Mutating a minibinder against a Capnocytophaga DUF3806 protein

The target is a DUF3806 domain-containing protein from Capnocytophaga.

Target sequence: MSYTQDNFQDWIFYIDDKMDDFTQNFAQQHHLTLDYSIQSLDDLEQWIFTNFENNTLLIENAKLLDLLTIYIGETFRKHIGGKWVMNTENKKNAYYMLPVLWSENFKGVIYKSPRTYATACISRKKGNYISTILKNNMADMGIEVGE

Starting binder sequence: PENLSPEEQEKKGEEALEQLRKIREDFINALEKSPEEVEKAYETYLKKWLKIAGENPEYLQKYLQ

Every structure and outcome here is a computed prediction, not a laboratory measurement.

1. Q: What does W49K do in the binder's second helix? A: It ranks worse than the starting design, our first reference. W49 lies against the target's Y95, L98 and T116 and hydrogen-bonds to the backbone of A94. With lysine, the binder cannot be placed reliably. A flexible, charged chain may be a poor substitute for a ring on this largely hydrophobic patch.

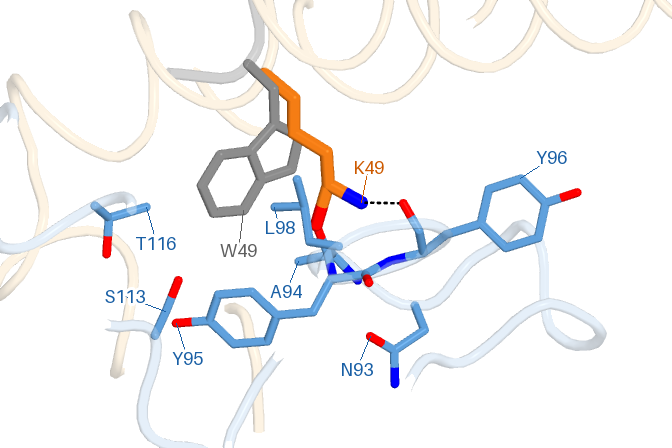
W49K beside target A94, Y95, L98 and T116, with the old side chain gray, the new one orange and target residues blue. Throughout, dashed lines are the polar contacts of just the one model drawn; the text goes by what most predictions agree on, which may be fewer bonds.

2. Q: How does E58F, farther along that helix, fare? A: It ranks about the same, and the reference stays. E58 forms a salt bridge with the target's R124, which phenylalanine cannot do. The variant's placement is uncertain, so contacts do not explain why losing the charge makes so little difference.

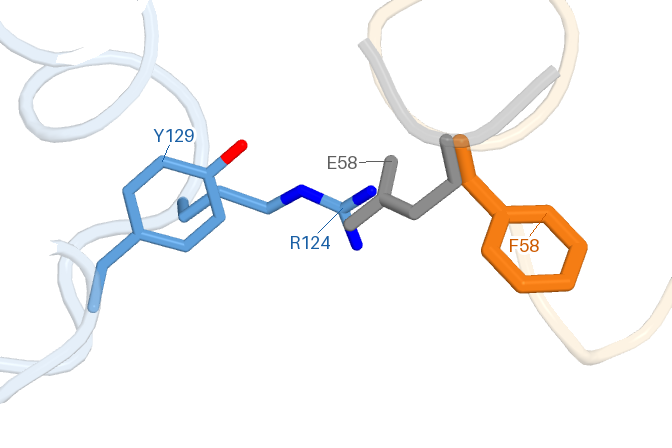
E58F with target R124 and Y129.

3. Q: What about a neutral amide at position 49, W49Q? A: Predicted binding is essentially unchanged, and the mutation is not kept. Glutamine still meets the target's L98 but trades the contacts with A94, Y95 and T116 for a hydrogen bond to R115. The new bond may offset those losses, and tryptophan's bulk appears dispensable.

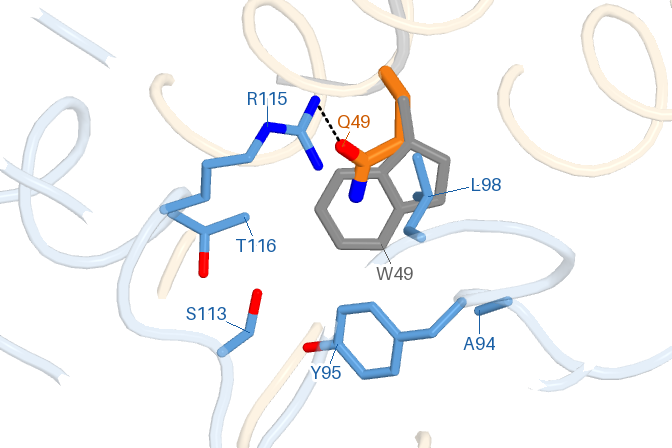
W49Q among target Y95, L98 and R115.

4. Q: What happens when F27R and L50H change one residue in each helix? A: The pair is predicted to weaken binding. In the reference, F27 rests on the target's Y96 and M97, and L50 on its I59, R115 and T116. The variant has no dependable docking arrangement. Both mutations make hydrophobic contact residues more polar, a plausible cost, but this step cannot separate them.

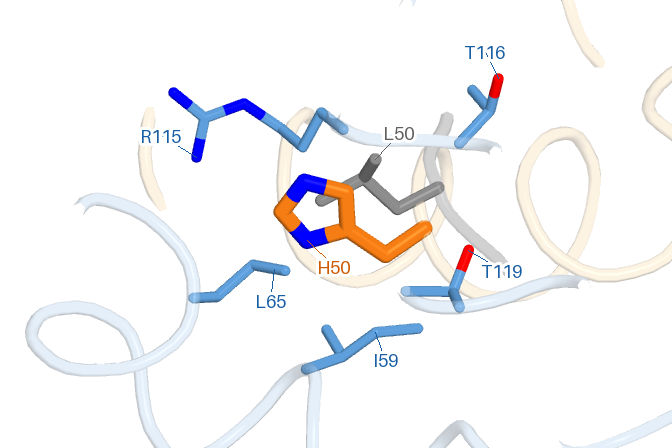
L50H laid onto the earlier design's pose, near target I59, R115 and T116.

5. Q: How do Y42W and G54S, both in the second helix, compare with the reference? A: Together they rank better and become the new reference. Tryptophan keeps tyrosine's hydrogen bond to the target's M97 backbone but loses its packing against Y3 and M97. Where glycine only grazed the target, serine contacts T119 and hydrogen-bonds to it. That added bond is an appealing explanation, though neither mutation is tested alone.

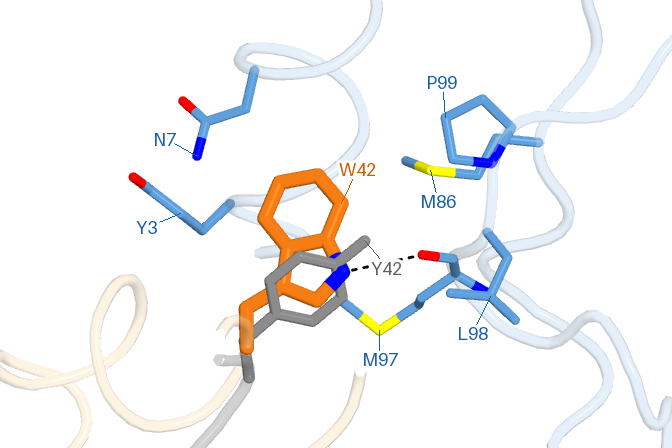
Y42W beside target Y3, M97 and L98.

6. Q: Does Q61A, late in the second helix, make a difference? A: The calculation is about indifferent, so Q61 stays in the reference. Glutamine and alanine both merely brush the target's V109, which suggests that shortening this side chain gives up little.

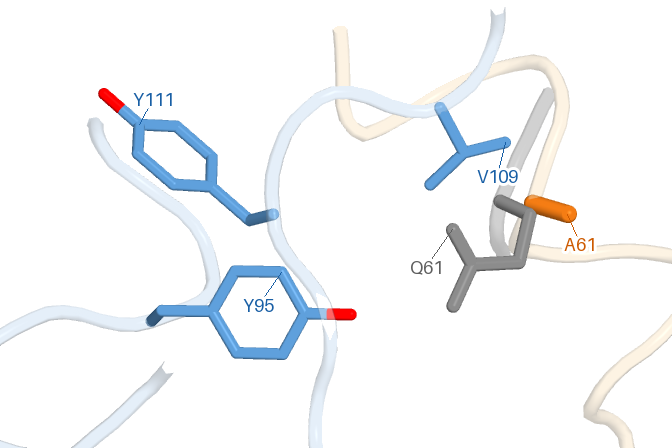
Q61A near target Y95, V109 and Y111.

7. Q: What does histidine do at position 49, W49H? A: It is predicted to bind far better and is carried forward. H49 keeps the contacts with the target's Y95 and L98, although the hydrogen bond to A94 disappears. Elsewhere, binder R24 gains contact with target N93, and binder W42 with target S2 and Y3. A compact ring may let the binder settle more snugly while offering a flat face that lysine and glutamine lack.

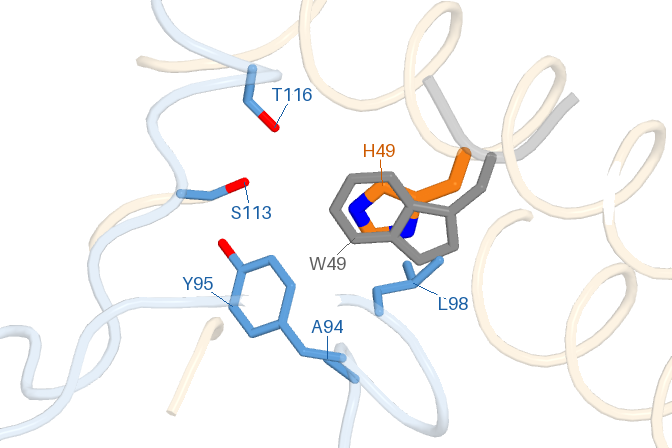
W49H with target A94, Y95 and L98.

8. Q: How does the second helix take three conservative mutations, W42Y, L50I and E58D? A: The set ranks worse and is dropped. Y42 retains the bond to the target's M97 backbone but shifts its packing from M1, S2 and Y3 to M97 and L98. I50 adds target T119 to its neighbors, while the shorter D58 keeps the salt bridge to target R124 without lying against it. Binder K51 gains target I59, and binder L46 loses target L98. These mixed exchanges identify no single culprit.

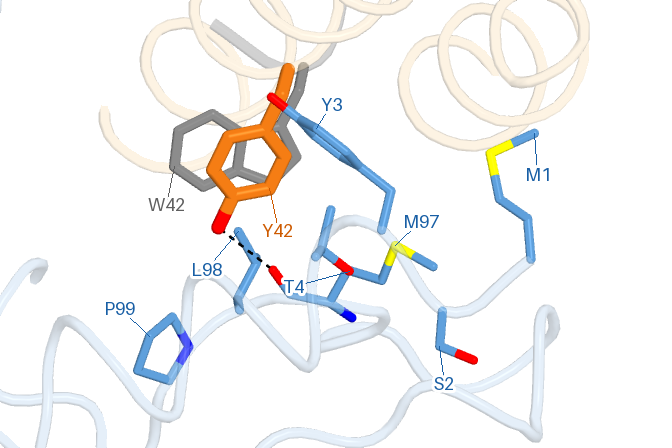
W42Y among target M1, S2, Y3, M97 and L98.

9. Q: What follows from F27I, H49T and N56D together? A: They rank far worse, with no trustworthy pose. Smaller, branched side chains replace two binder rings: F27, against the target's Y96 and M97, and H49, against its Y95 and L98. Binder N56 has no consistent partner on the target. Lost ring packing is a reasonable guess, although the added charge could also matter.

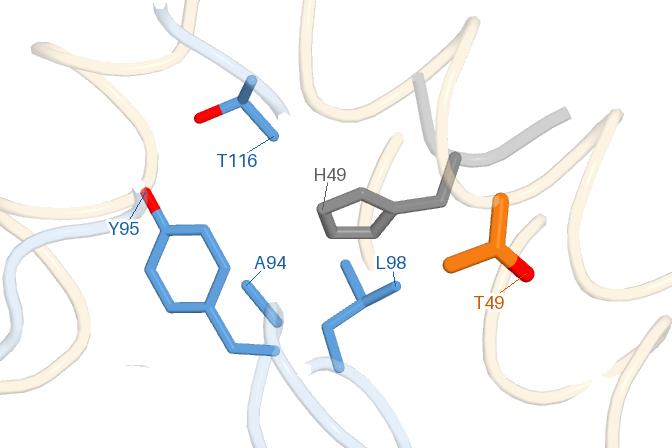
H49T beside target Y95, L98 and T116.

10. Q: And L31Y in the first helix, with P35F and E55V in the second? A: This combination is strongly disfavored by the calculation. Binder L31 sits against target M97, whereas P35 only skims the target's Y3, and E55 its N55 and R124. Two new aromatic rings might crowd the interface or disturb the helices, but without a reliable model of the complex the cause remains open.

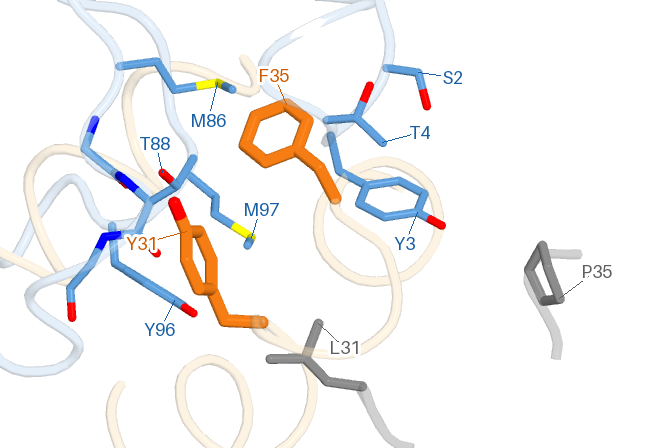
L31Y and P35F laid onto the earlier design's pose, near target Y3, Y96 and M97.

11. Q: What does L50M do by itself in the second helix? A: It is predicted to bind far worse. Methionine preserves leucine's contacts with the target's I59 and R115 and even reaches L65, so the contacts do not explain the drop. Leucine's branched, less flexible shape may fit better. Touching more of the target does not guarantee a better ranking.

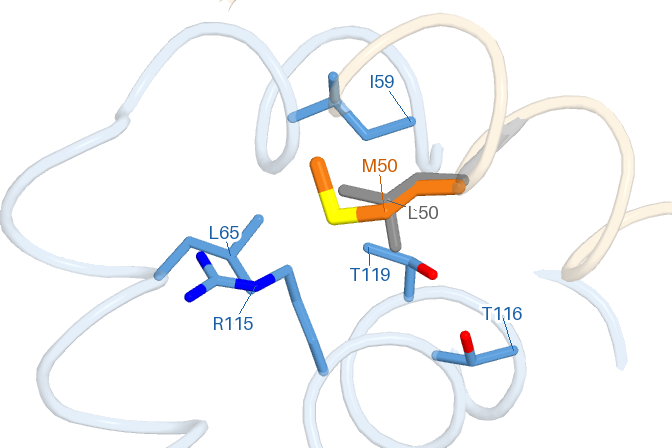
L50M with target I59, L65 and R115.

12. Q: How do R24F, W42G and S54I fare across the two helices? A: They are expected to hurt binding greatly, and the binder's position becomes uncertain. In the reference, R24 hydrogen-bonds to the target's K91 backbone, W42 to its M97 backbone, and S54 to its T119. None of the replacement side chains can make such bonds, and glycine also removes the ring lying against target M1, S2 and Y3. Any of these losses could contribute.

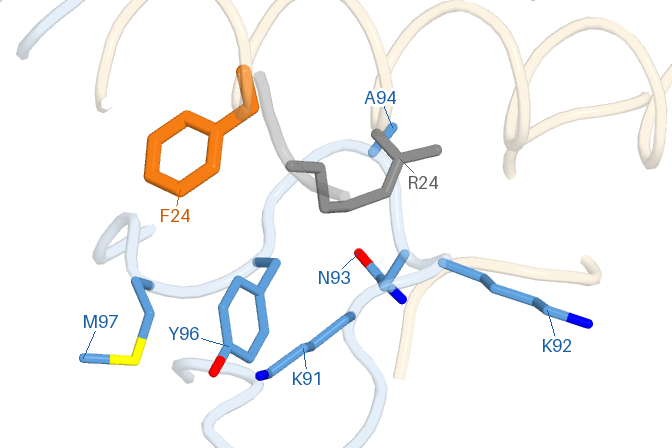
R24F beside target K91, N93 and Y96.

13. Q: What about I28M and E55I in the helices, plus L64F in the binder's tail? A: The variant ranks far worse and yields no convincing pose. I28 normally nestles against the target's K91 and Y96, and L64 against its Y95, while E55 is peripheral. Positions 28 and 64 stay hydrophobic, so shape may be the issue, or replacing glutamate with a branched hydrophobe may unsettle the second helix.

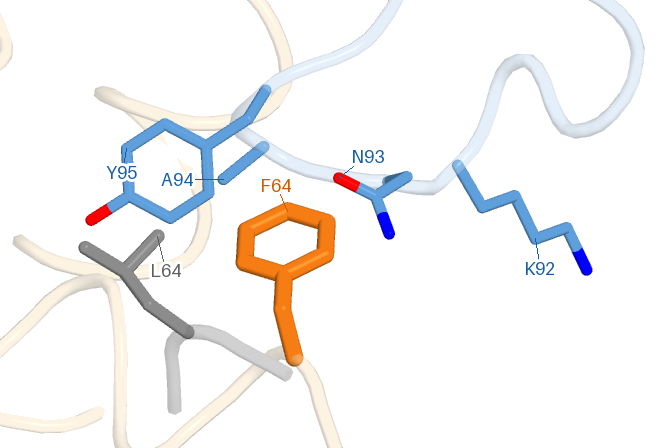
L64F near target N93, A94 and Y95.

14. Q: What happens when W42Y is combined with P57A and Q61A? A: This step is predicted to strengthen binding and supplies the new reference. Y42 contacts the target's Y3, M97 and L98 and keeps the M97 backbone bond. Both alanines hardly reach the target, and binder L46 loses target L98. However, binder S54 gains a backbone hydrogen bond with target R124, and binder Q65 gains one with target Y117 along with contact to K112. Removing a helical proline may let this end of the binder sit better. Q61A was neutral earlier and W42Y belonged to a disfavored set, but P57A is never isolated.

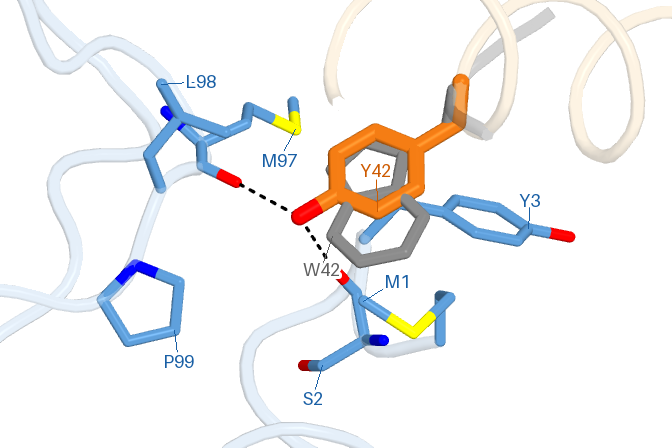
W42Y with target Y3, M97, L98 and P99.

15. Q: Where do Y42M, Y45M and E58W leave the design? A: It ranks far worse, and its docking is unresolved. The binder's Y42 and Y45 both lean on target L98 and hydrogen-bond to the target backbone, at M97 and Y96 respectively. Methionine has neither ring nor hydroxyl, and E58W also forfeits the salt bridge to target R124. Since E58F was tolerated earlier, the lost tyrosines seem the likelier cause.

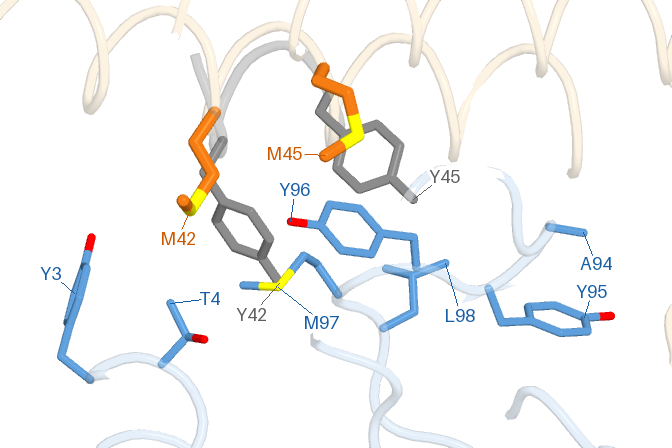
Y42M and Y45M beside target Y3, Y96, M97 and L98.

16. Q: What is the effect of E39K, L46M and K51F along the second helix? A: The ranking is about level, so none is kept. M46 holds on to the target's R115 and adds L98, but K39 loses target Y3 and F51 loses the hydrogen bond to target T56. Binder E55 gains bonds to target N55 and S123, S54 swaps a bond with target R124 for one with A120, and binder Q65 loses some packing. Gains and losses may simply cancel.

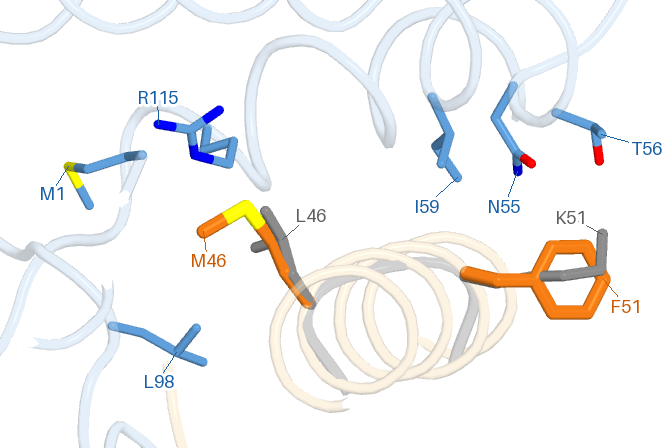
L46M and K51F near target T56, I59, L98 and R115.

17. Q: How does the binder respond to I28Y, Y42T and L46W? A: It is predicted to bind worse. Y28 keeps the contacts with the target's K91 and Y96, but T42 scarcely reaches its M97. W46 takes over the M97 backbone bond and lies against target L98, P99 and R115. Among other shifts, binder R24 loses target Y96, and binder S54 its bond to target R124. Supplying the M97 bond from another position apparently does not make up for the other changes.

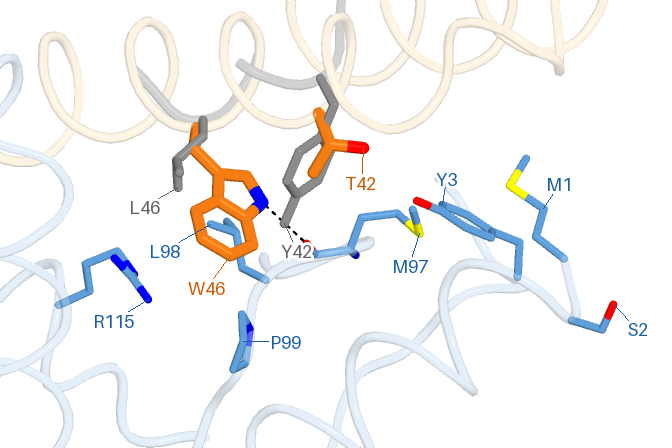
L46W and Y42T among target Y3, M97, L98, P99 and R115.

18. Q: What do R24N, Y42D and Y45G do together? A: The calculation strongly disfavors them and finds no reliable pose. All three original residues hydrogen-bond to the backbone of one target loop, at K91, M97 and Y96 respectively, and also rest against that loop. Shorter replacements probably cannot span those distances, and glycine may loosen the second helix as well.

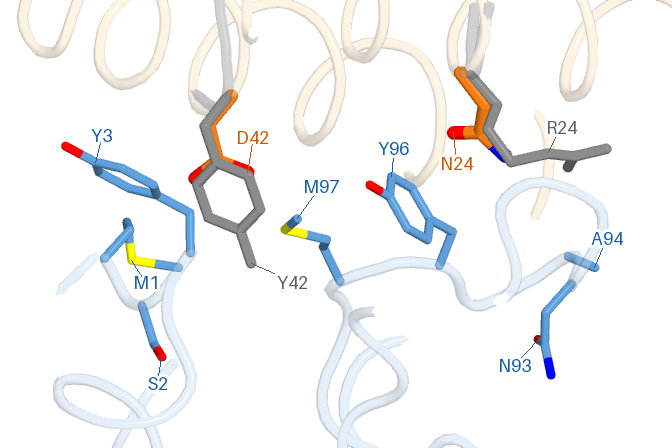
R24N and Y42D laid onto the earlier design's pose, near target Y3, N93, Y96 and M97.

The best design is the reference from step 14, which is predicted to bind far better than the start. It carries W49H, G54S, P57A and Q61A, with position 42 back at its original tyrosine.

Final binder sequence: PENLSPEEQEKKGEEALEQLRKIREDFINALEKSPEEVEKAYETYLKKHLKIASENAEYLAKYLQ

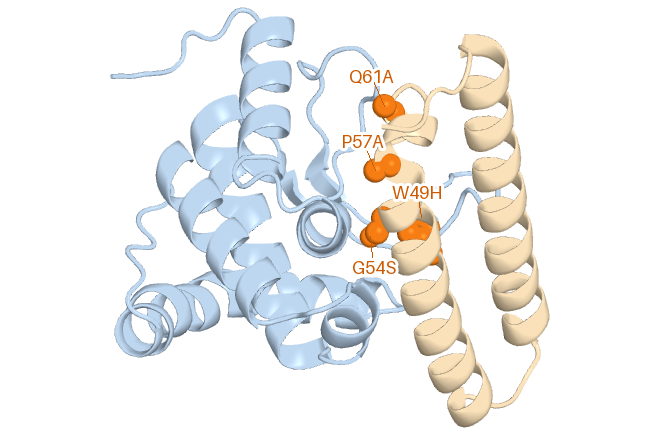
The final complex, with the target pale blue, the binder pale orange and side chains that differ from the start as orange spheres.

For this target, the predictions favor a binder that grips the loop from K91 to L98 through both packing and hydrogen bonds to its backbone. On the binder, that means a long donor at R24, hydrophobes at F27 and I28, and rings that can donate a hydrogen bond at 42 (tyrosine or tryptophan) and Y45. Most of this evidence comes from combined mutations. The clearest individual preferences are histidine at 49, over tryptophan, against target Y95 and L98, and leucine at 50, over methionine, against target I59 and R115.

Farther along, the favored design has a small hydroxyl at 54 for target T119, alanine in place of proline at 57, and a tail whose L64 and Q65 reach target Y95. Binder K47 and E58 pair with target E60 and R124, although the charge at 58 appears negotiable, as does glutamine at 61. The predictions argue against lysine at 49, against making 27 and 50 polar together, and against combinations that strip away the rings and donors facing the target loop.